# Fitting a minibinder to a tryptophan-rich surface

A tryptophan juts from a helix of our target, with more tryptophans along the same stretch and arginines nearby. The target is identified only as a cytoplasmic protein, and this sequence may be a single domain of it.

Target: MKPRYYLALYKGYRDGSGWRVWCARATDWLTRILTRGQYSHAEIAYGPAEGGGYDCISSSVRDGGVRAKTMPLSADKWDLIPLPDSINEHGQLDRLYRNTVSQPYDWFGAVGVVFKTRQRGDKWFCSEWCAAALGLPDGWRWSPNDLAAIVPALKRQA

Starting minibinder, 64 residues: SKEDAAEYRMELELNLEISQDYVRESKPSASTKRDLRDIPAVEAFIRVVKSHLAQLDRGEFPNP

Structure prediction before any mutation:
């Protein structure tokens, strides 16, 4: 399969046990309540590689903010929306990553998407970063569930 | 461990703040079936989080 870009949206239930898993499940649950949908996390993904994994970029609490990592993105836990190659045609995705890597996660931005505007120039929640990667204005407005709704519509008009 | 307890406290405090903000903003005007379902569930979650924080304050490590 030829690698391409995707918006990856997390819909799964985290496997395992212990306090870390409990916290991750709570975060997923709260995000879904606050943003009124099935998705709790978003990544910009490129793949699949020959080994079947995807190179993903987003902002993550557990990973200390904006970072890249390889993930399998199994279909029982993720929905993938294909993106046009134009999102990085001029290296703009790579520049965004370089300019934001290691900037911290913005928990309060996630709440602000639902209830009120929050302006933070150097912190990122996952779908805010993904919205910027997609060229959407005011990335702080977009939850994972908002992206799930708008991205397919944008592709139909392209 | 001591590092695990500090990390857990941080996660619990973040989740507590978010949950309390949700209830505070949503409860006065709650009218949908979803809000009427979700608000009590989040209030129950807040009670669990406060219980776990109290255990951490006593030097205990909760098992969720």
């Amino acid at each position: 399969m030829k690698p391409r870009y995707y918006l990856a949206l997390y819909k799964g239930y985290r496997d395992g046990s212990g306090w870390r898993v409990w916290c991750a499940r709570a975060t997923d649950w709260l995000t879904r309540i606050l943003t009124r949908g099935q998705y709790s996390h978003a990544e910009i993904a490129y793949g699949p590689a020959e080994g079947g994994g995807y190179d993903c970029i987003s902002s993550s609490v557990r990973d200390g903010g904006v970072r890249a990592k390889t993930m399998p993105l199994s279909a029982d836990k993720w929905d993938l929306i294909p993106l046009p190659d134009s999102i990085n045609e001029h290296g703009q995705l790579d520049r965004l990553y370089r300019n934001t890597v290691s900037q911290p996660y913005d928990w309060f931005g996630a709440v602000g998407v639902v209830f009120k505007t929050r302006q933070r120039g150097d912190k990122w929640f996952c779908s805010e970063w993904c919205a910027a990667a997609l060229g959407l204005p005011d990335g702080w407005r977009w939850s994972p569930n908002d992206l799930a709704a708008i991205v397919p519509a944008l592709k139909r008009q392209a | 461990s001591k590092e695990d307890a500090a990390e857990y406290r941080m996660e619990l405090e973040l989740n507590l703040e978010i949950s309390q903000d949700y209830v505070r903003e949503s409860k006065p005007s709650a009218s949908t079936k979803r809000d009427l379902r979700d608000i009590p569930a989040v209030e129950a979650f807040i009670r669990v989080v406060k219980s776990h924080l109290a255990q951490l304050d006593r030097g205990e490590f909760p098992n969720p």

That tryptophan is the target's W22, flanked by W19 and W29. The binder meets this surface with two helices and its C-terminal loop. Each design below mutates the best sequence so far, called the incumbent, and its mutations carry forward only if it takes the incumbent's place. Every structure and every effect on binding is computed, not measured.

## 1. F45S

What is the expected affinity change for the F45S design?

Prediction: A large decrease, so the starting design stays.

F45, on the binder's second helix, lies against the target's W22, A26, W29 and L30. With serine there, the binder cannot be placed reliably. A small polar side chain probably leaves too much of this hydrophobic patch uncovered.

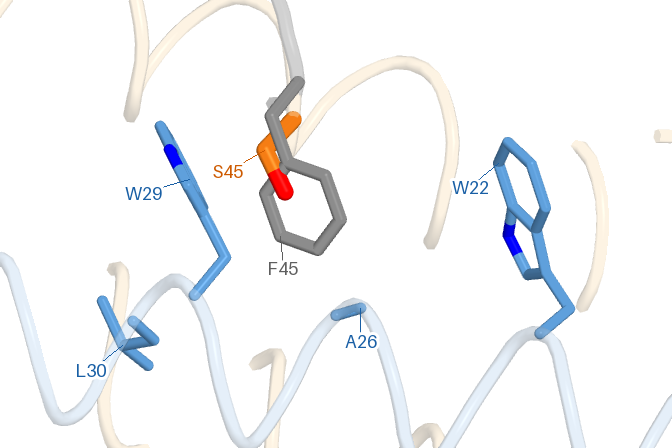
F45S beside target W22, A26, W29 and L30, with the old side chain gray, the new one orange and target residues blue. These views use one predicted model apiece and draw its polar contacts as dashes; the description keeps to bonds found in a majority of the models.

## 2. Y8F

Imagine a binder that differs from the incumbent only by Y8F. How would its affinity compare?

Prediction: Higher, and this design becomes the incumbent.

On the first helix, either ring at position 8 meets the target's W19, W22 and C23. The binder's H52 now reaches W22 as well. Phenylalanine lacks only tyrosine's hydroxyl, which may be costly to bury among such nonpolar neighbors.

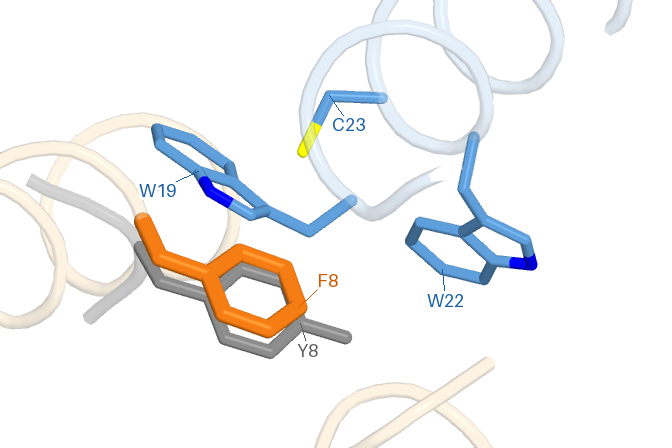
Y8F with target W19, W22 and C23.

## 3. D4E

Is D4E predicted to improve on the incumbent?

Prediction: No, the two are roughly equal, and D4 stays.

Early in the first helix, either acid touches the target's W19 and forms a salt bridge with its R20. The extra methylene seems to matter little when the charge is kept. A new contact between binder M10 and target W107 brings no evident benefit.

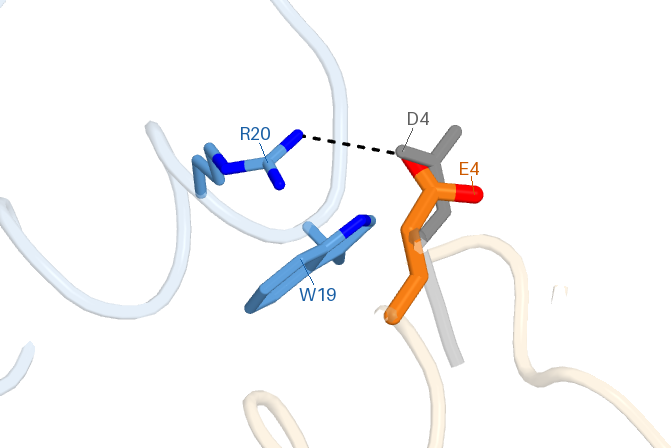
D4E with target W19 and R20.

## 4. D38N

What change in affinity is expected from D38N?

Prediction: None to speak of, so the incumbent holds.

Aspartate and asparagine have similar shapes, and both rest against the target's I33 from the second helix. That contact apparently has no need of a negative charge.

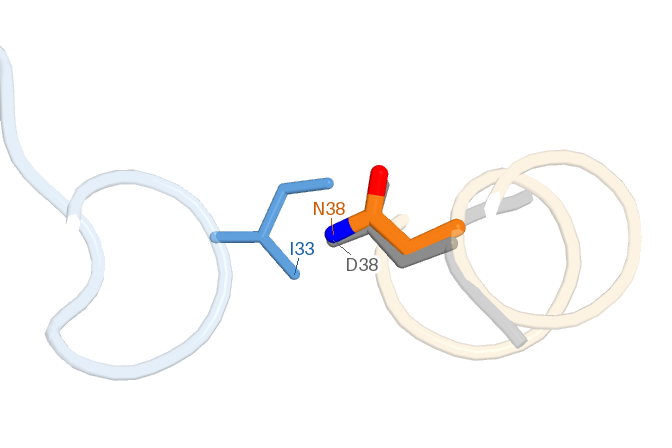
D38N next to target I33.

## 5. F45M

Suppose the only difference from the incumbent is F45M. How does affinity compare?

Prediction: It is comparable, and F45 is retained.

Methionine reaches the target's W22, A26 and W29, just as the incumbent's phenylalanine does. Set beside the serine result, this suggests that position 45 needs hydrophobic bulk more than an aromatic ring.

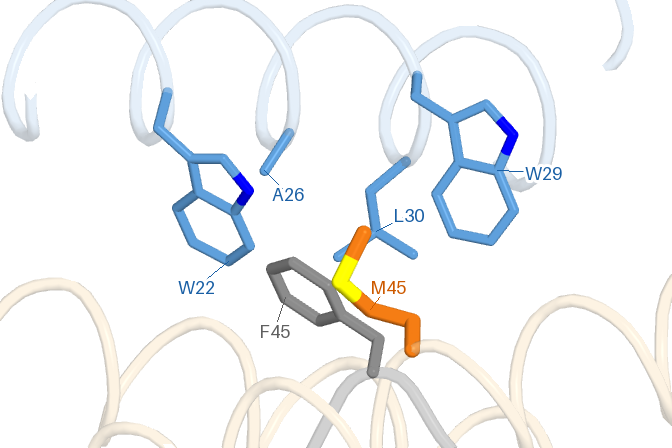
F45M among target W22, A26, W29 and L30.

## 6. R34E and P64L

Do R34E and P64L together improve on the incumbent?

Prediction: No, they come out about level, and neither is kept.

R34, on the binder's second helix, sits against the target's R36, positive beside positive. Glutamate only grazes that arginine. At the binder's tail, leucine keeps proline's contacts with target W19 and W22 and adds a hydrogen bond from its backbone to that of target G18.

Elsewhere, binder D38 forms a salt bridge with R36, but binder R37 brings another positive charge close, and binder Y22 loses target I33. These gains and losses may cancel.

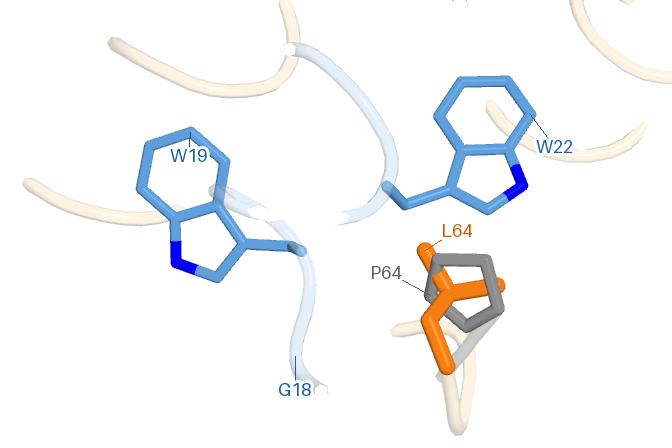
P64L with target G18, W19 and W22.

## 7. I18R and R34M

What is the expected affinity change with I18R and R34M?

Prediction: A large decrease, and both are dropped.

In the incumbent, I18 on the first helix nestles against the target's L30 and V111, while R34 adjoins target R36. The new design has no dependable bound arrangement. Forcing a charge into the nonpolar surroundings of position 18 is the likelier cause, though neither mutation is tested alone.

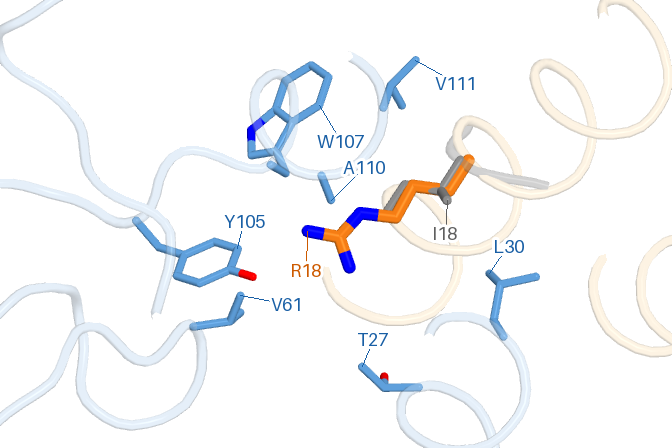
I18R laid onto the earlier design's pose, near target residues including L30, W107 and V111.

## 8. A41Y

Picture the incumbent with just A41Y. How would its affinity compare?

Prediction: Lower, so alanine stays.

Both side chains touch the target's W29 from the second helix, so the contacts alone do not explain the drop. Tyrosine may be too bulky to sit comfortably against that tryptophan.

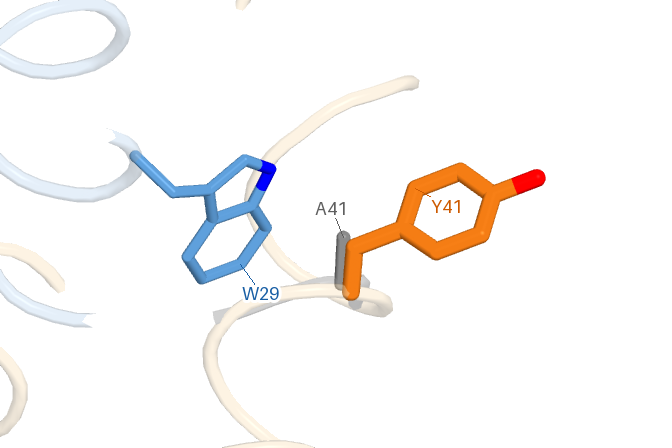
A41Y beside target W29.

## 9. N15L and F61M

Is the design with N15L and F61M an improvement on the incumbent?

Prediction: Yes, and both mutations carry forward.

N15, on the first helix, only brushes the target's A26, T27 and L30, whereas leucine settles against A26. In the binder's terminal loop, methionine takes over phenylalanine's contact with target W19. Replacing a polar amide beside a nonpolar surface plausibly helps, but the credit belongs to the pair.

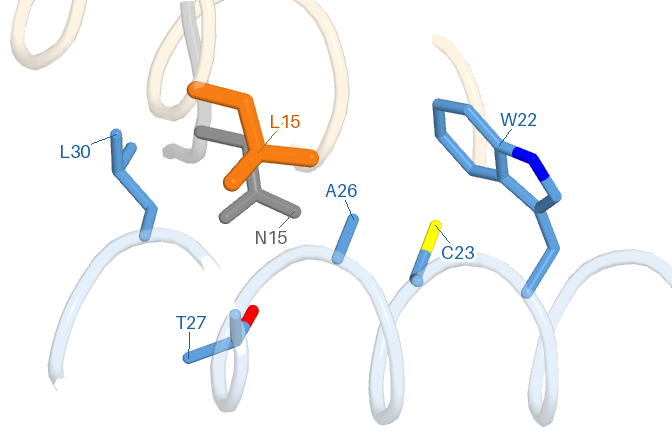
N15L with target W22, C23, A26, T27 and L30.

## 10. I18V and V49A

How is affinity expected to change with I18V and V49A?

Prediction: Hardly at all, leaving the incumbent in place.

Valine at 18 keeps the target's L30 and V111 but gives up W107. On the second helix, V49 only skims target W22, and alanine makes no lasting contact. Binder E17 gains target F108, while binder S19 and V48 lose target L30 and W22, respectively. Modest trimming seems tolerable when these side chains stay nonpolar.

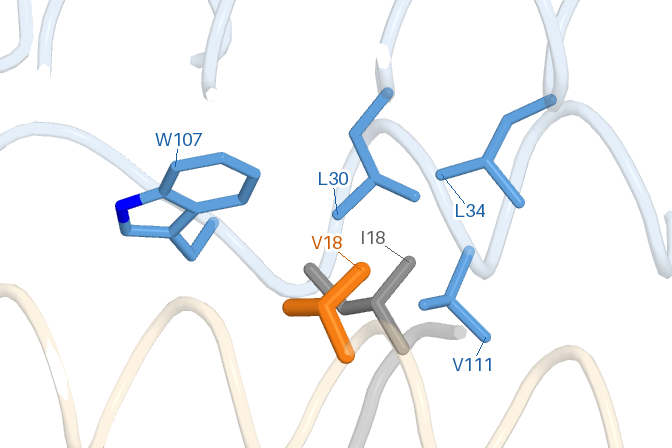
I18V with target L30, L34, W107 and V111.

## 11. D21I and F45M

Imagine adding only D21I and F45M to the incumbent. Where would affinity stand?

Prediction: Roughly unchanged, and neither is adopted.

On the first helix, position 21 trades the target's F115 for F108 and V111. Methionine at 45 holds target W22 and W29 but not A26. Binder E17 and I18 both gain F108, and binder S19 loses target L30. The contacts shift without an apparent net gain.

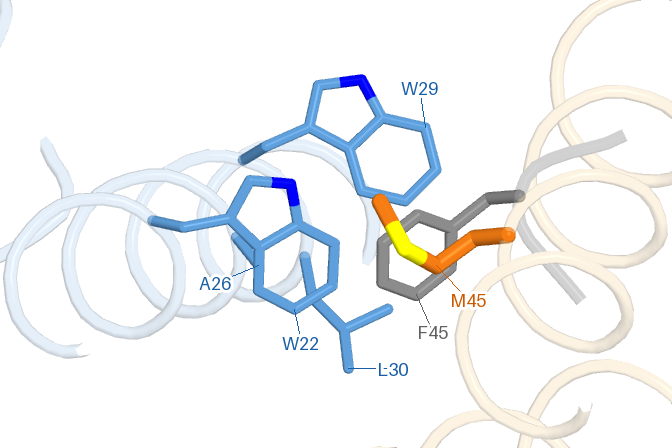
F45M against target W22, A26, W29 and L30.

## 12. E7I

Does E7I improve on the incumbent?

Prediction: No, it is about equal, so E7 remains.

Isoleucine preserves this first-helix position's contact with target W19 but forfeits the salt bridge to target R20. That bridge may be dispensable because binder D4 also pairs with R20, or a greasier contact with W19 may compensate.

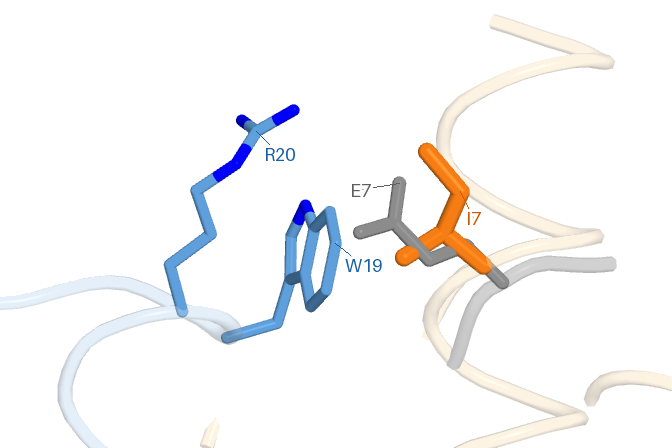
E7I with target W19 and R20.

## 13. L14I

What affinity change is expected for L14I?

Prediction: An increase, making this the new incumbent.

Both isomers lean on the target's W107 from the first helix. Around them, binder E11 gains W107 and binder E17 and I18 gain target F108, while binder L15 and V42 lose target A26 and I33, respectively. Isoleucine branches closer to the backbone, which may seat the helix better against the target's aromatic loop.

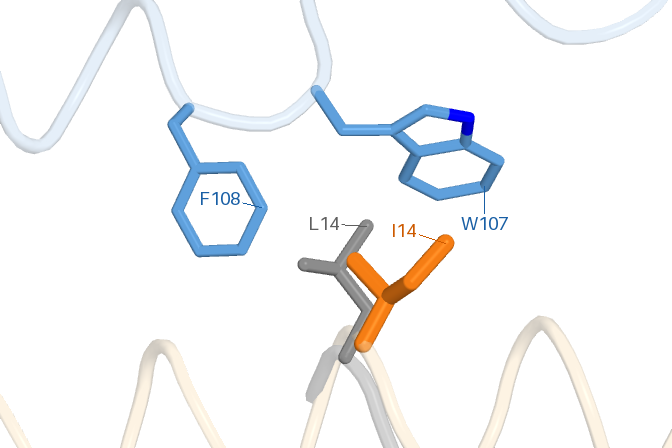
L14I beside target W107 and F108.

## 14. D35E

If a binder differs from the incumbent only by D35E, how does its affinity compare?

Prediction: It is much the same, and D35 is kept.

D35, on the second helix, forms a salt bridge with the target's R36, whereas glutamate finds no consistent partner. The bridge seems to contribute little, as often happens where water competes for the charges.

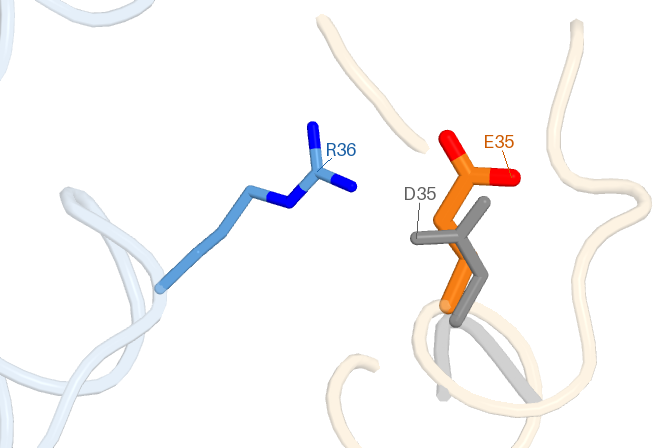
D35E near target R36.

## 15. E11W

Would E11W be an improvement on the incumbent?

Prediction: No, it is a step backward, and E11 stays.

From the first helix, E11 touches the target's C23 and W107 and forms a salt bridge with its R62. Tryptophan keeps C23 and reaches target V61, but loses the other partners. Binder I18 also loses target F108, while binder V42 regains target I33. Both the missing charge and the added bulk could be responsible.

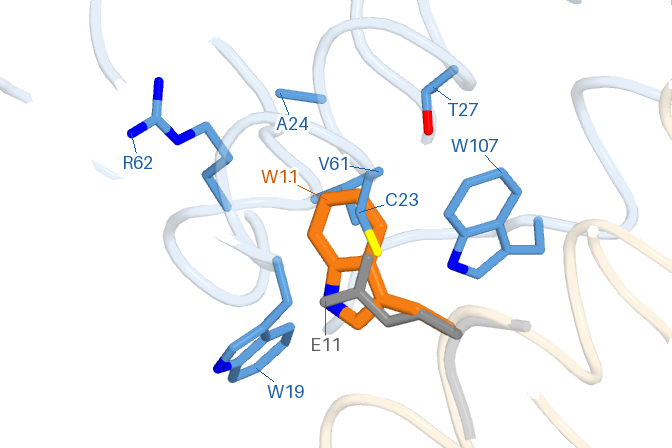
E11W among target residues including C23, V61, R62 and W107.

## 16. R34Q and D38M

What is the expected effect of R34Q and D38M on affinity?

Prediction: A decrease, so neither carries forward.

Glutamine at 34 removes a like-charge pairing with target R36 but also loses the contact. Methionine at 38 meets target I33, as aspartate does. Binder V42 gains I33 too, yet binder F8, E11 and I18 lose target W22, W107 and F108, respectively. Together, these second-helix mutations may unsettle the first helix.

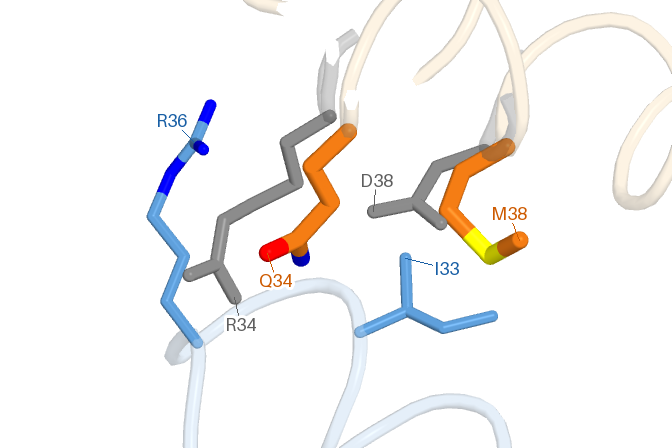
R34Q and D38M with target I33 and R36.

## What this target wants

The best overall is design 13, which carries Y8F, L14I, N15L and F61M. It is predicted to bind far better than the start, with a confidently modelled interface.

Final sequence: SKEDAAEFRMELEILLEISQDYVRESKPSASTKRDLRDIPAVEAFIRVVKSHLAQLDRGEMPNP

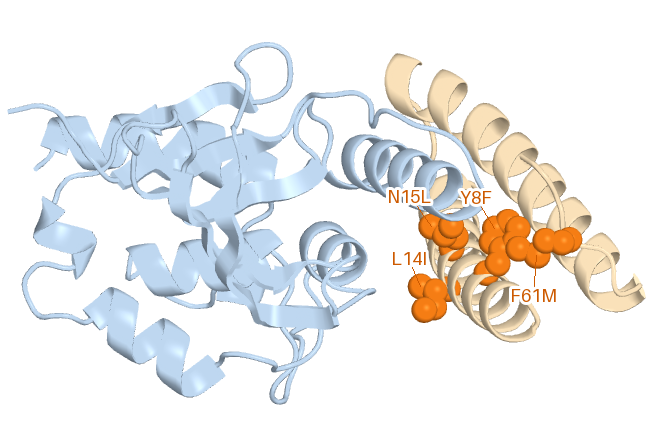
The final complex, with the target pale blue, the binder pale orange and side chains that differ from the start as orange spheres.

The predictions favor hydrophobic cover for the target's tryptophan-rich helix. That means phenylalanine over tyrosine at binder position 8, a large nonpolar residue such as phenylalanine or methionine at 45, and small alanine over tyrosine at 41. Leucine at 15 and methionine at 61 are favored as a pair.

Toward the target's W107, F108 and V111, they favor isoleucine at binder position 14 and a branched nonpolar residue at 18. Glutamate at 11, paired with target R62, is preferred to tryptophan. The salt bridges from binder positions 7 and 35 each appear more expendable, and either acid serves at 4.

The changes to avoid, by these predictions, are a small polar residue at 45, bulky rings at 11 or 41, the combination of R34Q and D38M, and probably a charge at 18.